Substitutions in a nanobody against the pilus subunit FimI

The target was FimI, a type 1 pili subunit from Pseudomonas.

Target sequence: MKKSLVLSLGLLTGLASNAAFASGSIFFEGRITPETCPIEIVNPGDGNVSDRVAMGEIPMGRFPAANVEVRGASFNIRVPDKTVCSISEDNAFVKFDGAADASGDYFSIGNSAGTAENISIVIRDKSKASIKPGGTSVDYPLNATGPTDLRFDAYYRSTASTVTHGLASAQVRYTVDYQ

Starting nanobody (VHH), numbered sequentially along the chain: QVQLVESGGGSVQAGGSLRLSCAASGNISNFFMFGWFRQAPGKEREGVAALRVNNGQPYYADSVKGRFTVSLDNAKNTVYLQMNSLKPEDTALYYCAAADPDRPARKFKLEDYDYWGQGTQVTVSA

This is the structural model for those sequences.
């Protein structure tokens, strides 16, 4: 409708500060990946998904000397189709973390009351090499389409000439990464 | 801080061989990856070979597969690059690099490597 003409006149006095500056840019670059990259532990015999790998019951007589290995179980770590997890790399590998036995080479089953003595757990990748606590597997080629199963074998290993019976369990954390 | 010192560079005729060494001041078993990189005059630095420390898994650029071999000697705290059947296009300044395990380095991504040597010159004459 009608314009009101209001003129505000202000006198501002200020001191300009003359400072020499060095300036530049920092370039931050990275990626936030999809949260739902469902890595699964799969039994290769029946296809069941479980975060528990059943080693079975192994008679102590299977360990007549030190350094004898008896396979308890096989398990797959299943990487979904590359597009589900936005994976651009062609290979996967797995890091396994857990408590080490006295040698540092194998996974400890602990030493609480009721635990078997002189037994460790060994994880072997497809190359048959053992993976130390904190170590990584060899690379597994990823399928171009569909999921990829990374096969591992878990063994009990005697660490002395005489073993004792008892519980033989370990909690092992896995992390899948790509090359 | 970790220091890497390359050695073994020099001049050789095409078809010849050289072995580069990278001596590390720290315990090399504590790293995730060692890499060999090279930079020819007027070109960008490129990955040549890499070695995953804990299991010995090697990686090679396509241009050097079958001719170069990366290896590691824990007792000598040294990484090697054996270069066979050298070609004039292999002429470059060769760098050793190492990556800590806290962020697993991608085999040939320069930005993933934490420590760098000063380089050793390799010259291959026709």
């Amino acid at each position: 409708m009608k314009k009101s003409l209001v003129l505000s006149l202000g006198l501002l006095t200020g001191l300009a500060s003359n400072a020499a500056f060095a300036s530049g840019s920092i370039f931050f670059e990275g990626r936030i990946t999809p949260e739902t990259c469902p890595i699964e532990i799969v039994n290769p015999g029946d296809g069941n998904v479980s975060d528990r790998v059943a080693m079975g019951e192994i008679p102590m007589g299977r360990f007549p000397a030190a350094n004898v290995e008896v396979r308890g179980a096989s398990f797959n770590i299943r990487v979904p189709d590359k597009t589900v997890c936005s994976i651009s790399e062609d290979n996967a590998f797995v890091k396994f973390d857990g408590a080490a036995d006295a040698s540092g080479d194998y996974f400890s089953i602990g030493n609480s009351a009721g635990t078997a003595e002189n037994i460790s757990i060994v994880i072997r990748d497809k190359s048959k090499a053992s993976i130390k606590p904190g170590g990584t597997s060899v690379d597994y080629p990823l399928n171009a389409t569909g999921p990829t199963d990374l096969r591992f074998d878990a063994y009990y290993r005697s660490t002395a000439s005489t073993v004792t019976h008892g519980l033989a369990s370990a909690q092992v954390r896995y992390t899948v990464d790509y090359q | 801080q970790v220091q890497l010192v390359e050695s073994g560079g020099g001049s050789v005729q095409a078809g010849g061989s050289l072995r580069l060494s990278c001596a590390a001041s720290g315990n090399i078993s504590n790293f995730f990856m060692f890499g060999w990189f090279r930079q020819a005059p007027g070109k960008e630095r490129e990955g040549v070979a890499a070695l995953r420390v804990n299991n010995g898994q090697p990686y090679y650029a396509d241009s050097v597969k079958g001719r170069f071999t990366v290896s590691l000697d824990n007792a000598k705290n040294t990484v090697y690059l054996q270069m066979n059947s050298l070609k004039p296009e292999d002429t470059a300044l060769y760098y050793c690099a190492a990556a800590d395990p806290d962020r697993p380095a991608r085999k040939f991504k320069l930005e993933d490597y934490d420590y760098w040597g000063q380089g050793t010159q390799v010259t291959v004459s026709a």

Every structure and effect described here came from a computational prediction, and none was confirmed by experiment.

1. The first mutant carried Y59F, in CDR2 of the binder. Y59 had hydrogen-bonded to the target's D139 and packed against both D139 and Q179. For binding to the target, the substitution was predicted to be strongly detrimental, and the starting sequence remained the working design. The mutant could not be placed reliably on the target. Phenylalanine keeps the ring of tyrosine but lacks its hydroxyl, so the hydrogen bond to D139 was probably an important anchor.

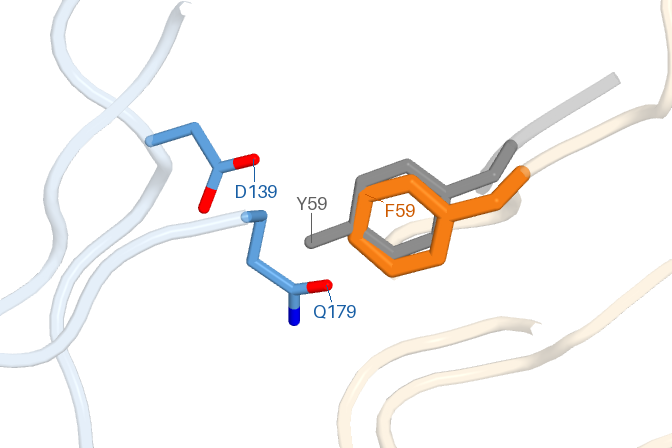
Y59F beside target residues D139 and Q179, with the old side chain in gray, the new one in orange and the target's residues in blue. In every panel, a dashed line is a polar contact in that particular model; the text follows the consensus of the predictions, so the two can differ.

2. Next came N54D, also in CDR2. N54 had rested against G135 and T136 in a target loop, hydrogen-bonding to both the backbone and the side chain of T136. Relative to the working design, the predicted affinity was raised, and D54 was carried forward. Aspartate kept both hydrogen bonds and the packing on T136, though not the contact with G135. No added contact at this position explained the gain, but a carboxylate of nearly the same shape as the amide may have accepted hydrogen bonds more strongly.

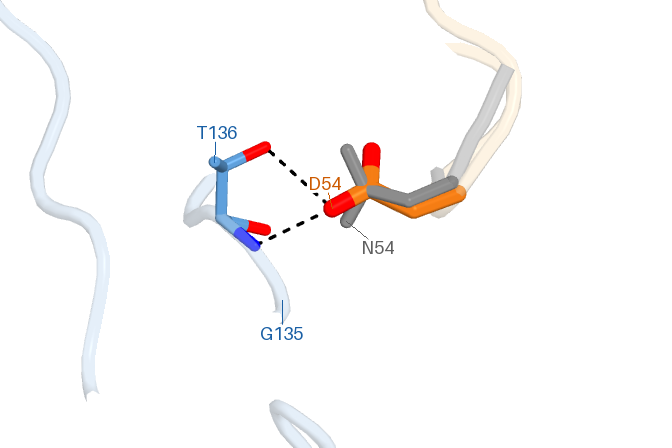
N54D beside target residues G135 and T136.

3. N55Y changed the neighboring CDR2 residue. In the working design, N55 had formed hydrogen bonds to the target backbone at T136 and S137. When tyrosine was introduced, modelled binding declined sharply, and N55 was retained. No dependable binding pose emerged. A short amide can lie close to an exposed backbone, whereas a large aromatic side chain probably could not reach the same groups without crowding the loop.

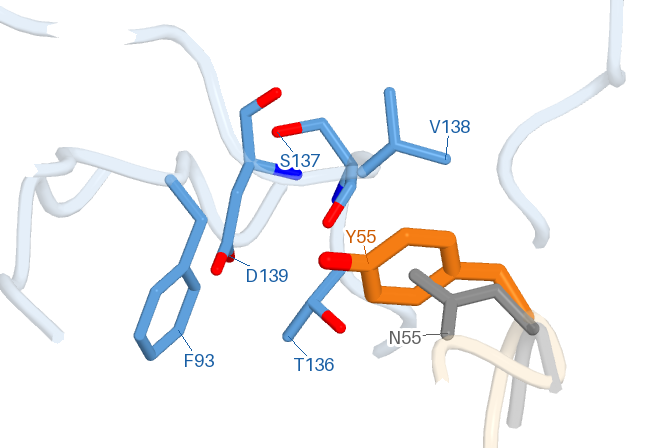
N55Y, overlaid on the earlier design's pose, with target residues F93 and T136 to D139.

4. R52G removed a long side chain from CDR2. R52 had packed on the target's F93, hydrogen-bonded to T136 and to the backbone of S137, and formed a salt bridge with D139. In predicted binding, the mutant was severely impaired, and it was discarded. Its position on the target was uncertain. Arginine had linked a strand residue to the adjacent loop through packing, hydrogen bonds and charge, and glycine could presumably replace none of these.

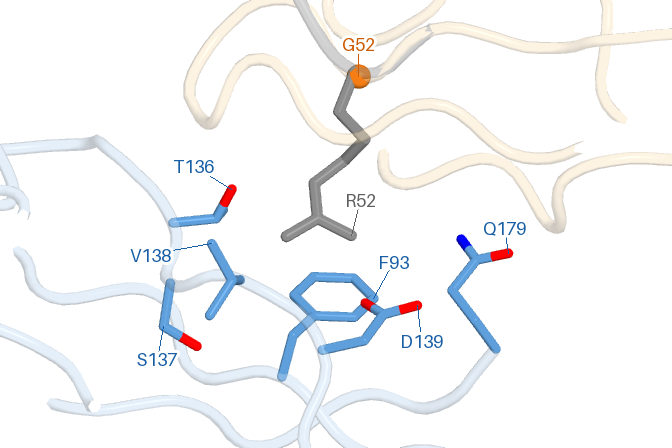
R52G, overlaid on the earlier design's pose, with target residues including F93, T136, S137 and D139.

5. Y59F was tried again, now in the design containing D54. Binder residue Y59 still hydrogen-bonded to the target's D139 and lay against D139 and Q179. According to the model, the substitution likely diminished binding by a wide margin, so tyrosine stayed. Once more there was no trustworthy pose. The gain at position 54 had apparently not made the hydroxyl at position 59 dispensable.

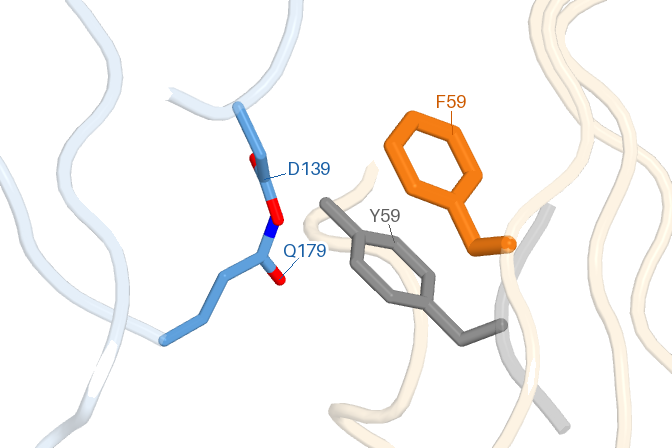
Y59F beside target residues D139 and Q179.

6. Y59T put a small hydroxyl-bearing residue in place of the same tyrosine, with its hydrogen bond to the target's D139 and its packing on D139 and Q179. The computed effect on binding was highly detrimental, and the working design was unchanged. The model found no convincing arrangement of the complex. Threonine holds its hydroxyl close to the backbone, probably too far from D139. Together with Y59F, this suggested that the site needed both the polar group and the ring that positioned it.

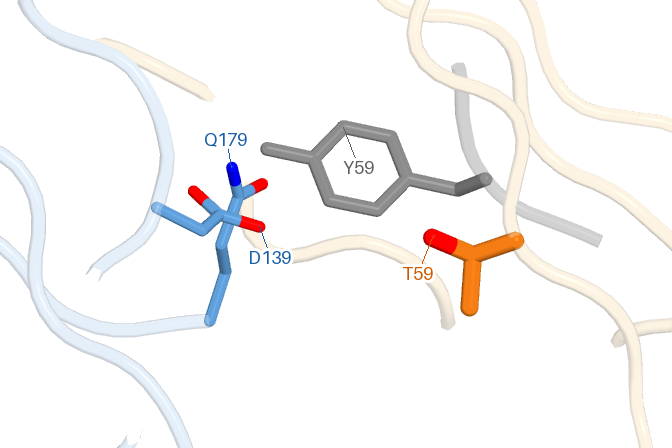
Y59T beside target residues D139 and Q179.

7. D54K reversed the charge at binder position 54, where aspartate had packed on the target's T136 and hydrogen-bonded to its side chain and backbone. The predicted affinity was greatly lowered relative to the working design, which kept D54. The mutant did not settle into a reliable pose. Asparagine and aspartate are both short and can accept hydrogen bonds. Lysine is long and its charged tip only donates them, which likely made it a poor partner for this part of the loop.

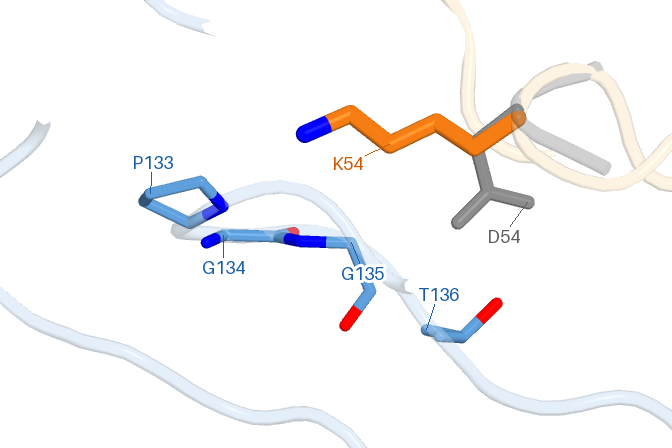
D54K, overlaid on the earlier design's pose, with target residues P133, G134, G135 and T136.

8. R52N placed a short, neutral amide where the binder's arginine had reached target residues F93, T136, S137 and D139. With this substitution, predicted binding declined steeply, and the mutant was set aside. No binding geometry could be assigned with confidence. Although asparagine can form hydrogen bonds, it has no charge to pair with D139 and was probably too short to span the same partners. Polarity alone did not seem to be enough here.

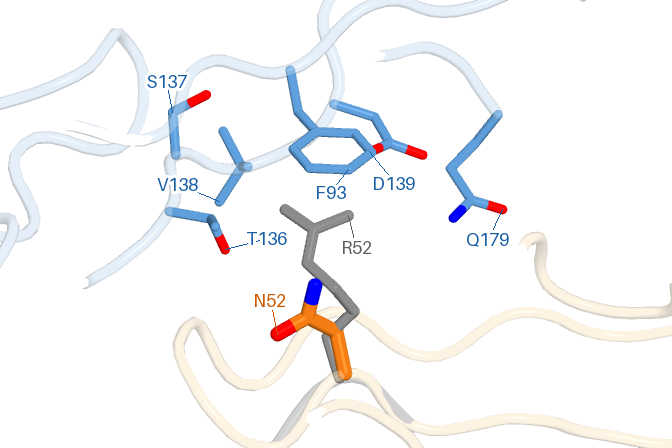
R52N, overlaid on the earlier design's pose, with target residues including F93, T136, S137 and D139.

9. Q57G removed the side chain of another CDR2 residue. Q57 had packed against the target's D139 and hydrogen-bonded to its backbone. The mutant was impaired in modelled binding, so Q57 was kept. The binder shifted on the target, and G57 made a hydrogen bond to D139 through its own backbone, while binder residue N55 lost its hydrogen bond to the backbone of S137. The glutamine may therefore have helped hold CDR2 in register with the target loop, in addition to making its own contacts.

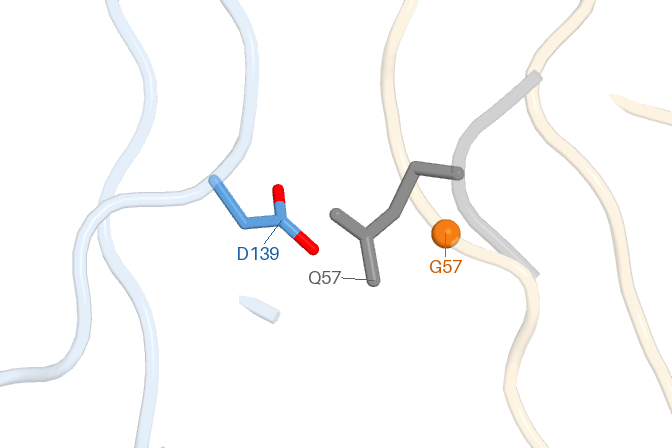
Q57G beside target residue D139, with the old binder overlaid on the new pose.

10. N55D exchanged an amide for a carboxylate at the binder residue that had hydrogen-bonded to the target backbone at T136 and S137. The prediction indicated that this likely weakened binding a great deal, and it was not adopted. The pose became too uncertain to interpret. Aspartate matches asparagine in size but cannot donate a side-chain hydrogen bond, which backbone carbonyls would require, and it would also have added negative charge beside the binder's D54. The same exchange that was favored at position 54 was thus disfavored one residue away.

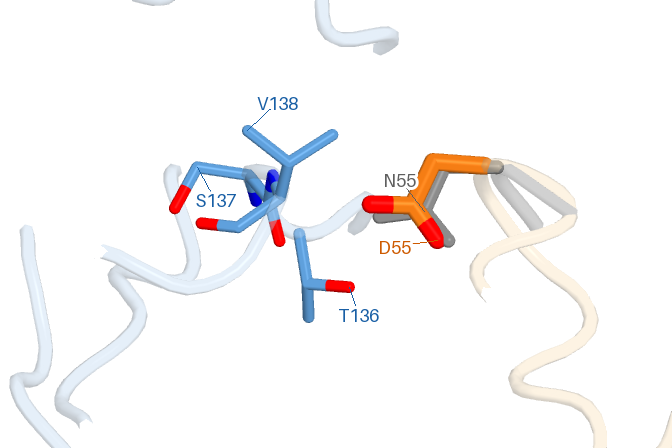
N55D, overlaid on the earlier design's pose, with target residues T136, S137 and V138.

11. R52Y offered an aromatic ring in place of the binder arginine that had packed on the target's F93 and made polar contacts with T136, S137 and D139. For binding, it was computed to be very detrimental, and R52 remained. The mutant had no well-defined placement. Tyrosine could in principle pack against F93, but it cannot form a salt bridge or donate several hydrogen bonds at once. The results with glycine, asparagine and tyrosine all pointed to a need for arginine's combination of reach, charge and donor groups.

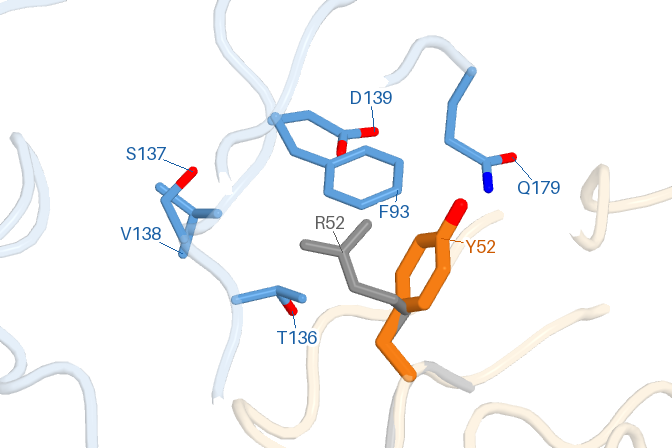
R52Y, overlaid on the earlier design's pose, with target residues including F93, T136, S137 and D139.

12. Q57R introduced a positive charge where the binder's glutamine had lain against the target's D139 and hydrogen-bonded to its backbone. Compared with the working design, the expected affinity was much lower, and glutamine was again retained. No credible pose was obtained, so the cause could not be read from contacts. An arginine near an aspartate might look attractive, but D139 was already paired with the binder's R52. A second long cation may have crowded that pair while giving up the amide's backbone contact.

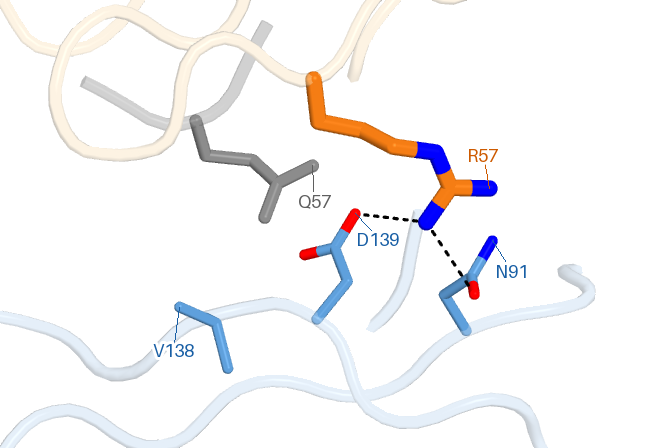
Q57R beside target residues N91, V138 and D139.

13. P104R moved to CDR3 of the binder, where P104 had only grazed the target's strand residues F93 and D177. When arginine was introduced, predicted binding improved, and R104 joined the working design. The new side chain packed against D177 and formed a salt bridge with it. It also came close to the target's positively charged K95, but the attraction to D177 apparently outweighed that repulsion. Unlike position 57, this position had contributed little, so there were few contacts to lose.

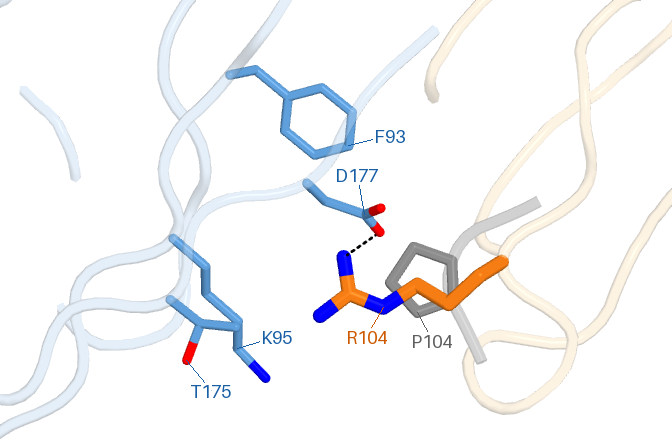
P104R beside target residues F93, K95, T175 and D177.

14. R106K exchanged one positive side chain for another in CDR3. R106 had made only slight contact with the target's Q179. The mutant showed improved binding in the model, and K106 was carried forward. Lysine formed salt bridges with the target's E89 and D177 and a hydrogen bond to the backbone of Y178. Since the charge was unchanged, the gain probably came from fit: the compact ammonium group may have reached a spot among these partners that the broad, flat end of arginine had not.

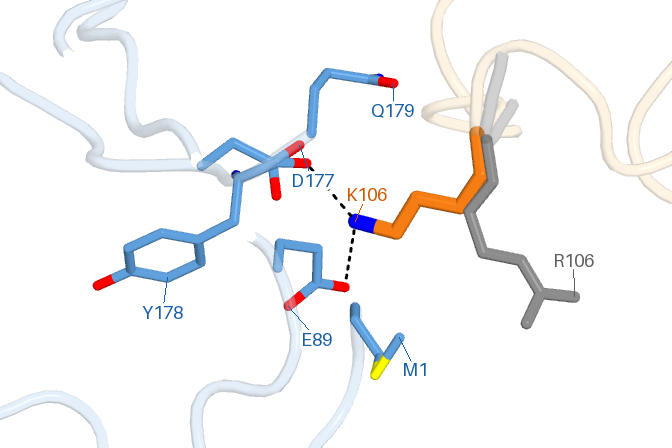
R106K beside target residues including E89, D177, Y178 and Q179.

15. D54G returned to CDR2, removing the side chain that had packed on the target's T136 and hydrogen-bonded to it. From what the model showed, the substitution likely diminished binding, and D54 stayed. Glycine made no lasting contact with the target. The penalty was smaller than that seen earlier with lysine, which suggested that leaving this site empty cost less than filling it with a long, positively charged residue.

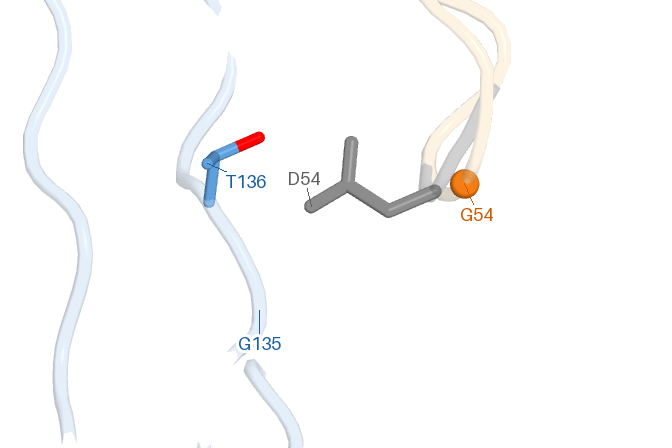
D54G beside target residues G135 and T136.

16. K106E reversed the charge of the CDR3 lysine that had paired with the target's E89 and D177 and hydrogen-bonded to the backbone of Y178. Its predicted effect on binding was strongly detrimental, and K106 was retained. Glutamate made none of those interactions and sat close to the like-charged E89. Replacing attraction with repulsion at this acidic patch most likely accounted for the loss.

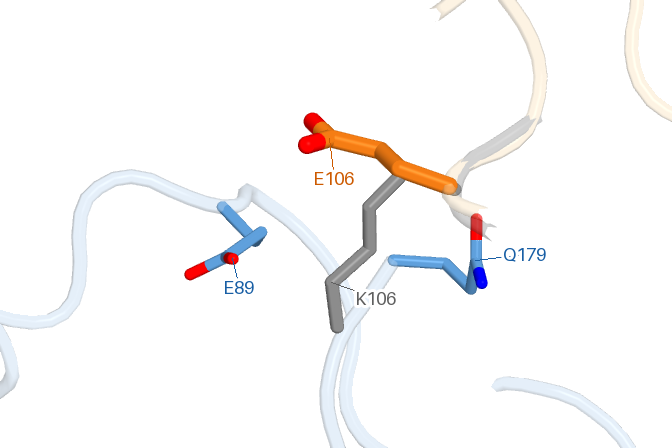
K106E beside target residues E89 and Q179, with the old binder overlaid on the new pose.

The best design overall combined N54D, P104R and R106K. It was predicted to bind far better than the starting nanobody, although its modelled interface was only moderately confident.

Final sequence: QVQLVESGGGSVQAGGSLRLSCAASGNISNFFMFGWFRQAPGKEREGVAALRVDNGQPYYADSVKGRFTVSLDNAKNTVYLQMNSLKPEDTALYYCAAADPDRRAKKFKLEDYDYWGQGTQVTVSA

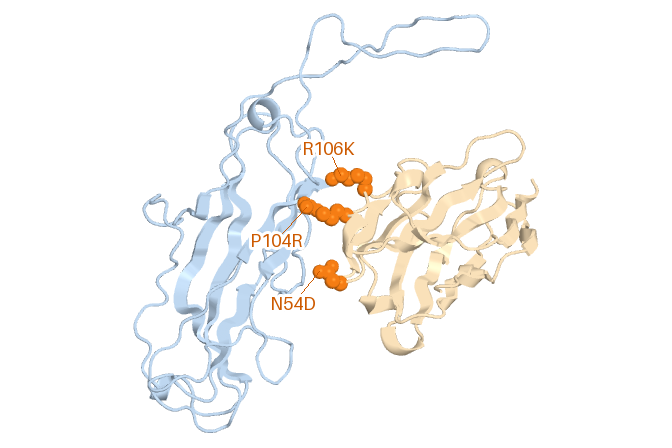
The whole final complex, with the target in pale blue, the binder in pale orange and the side chains that differ from the start as orange spheres.

Against FimI, the predictions favored a closely matched polar surface on CDR2, facing the target loop from T136 to D139. Binder position 52 called for arginine, bridging F93 and that loop, and position 59 for tyrosine, with both its ring and its hydroxyl. Position 54 preferred a short hydrogen-bond acceptor, with aspartate ahead of asparagine. Positions 55 and 57 did best with their neutral amides, asparagine and glutamine, directed at the target backbone.

On CDR3, the predictions favored positive side chains that could reach the target's acidic residues: arginine at 104 for D177, and lysine rather than arginine at 106 for E89 and D177. The binder's F32 packed on F93, and its A105 and K107 hydrogen-bonded to Q179, in both the starting and final designs, but these positions were never varied.

The changes to avoid, by these predictions, were removing the CDR2 side chains that engaged the target, replacing R52 or Y59, placing long cations at 54 or 57, using a bulky or acidic residue at 55, and putting a negative charge at 106. Added positive charge was favored where an acidic partner was still free, while the established CDR2 contacts tolerated very little change.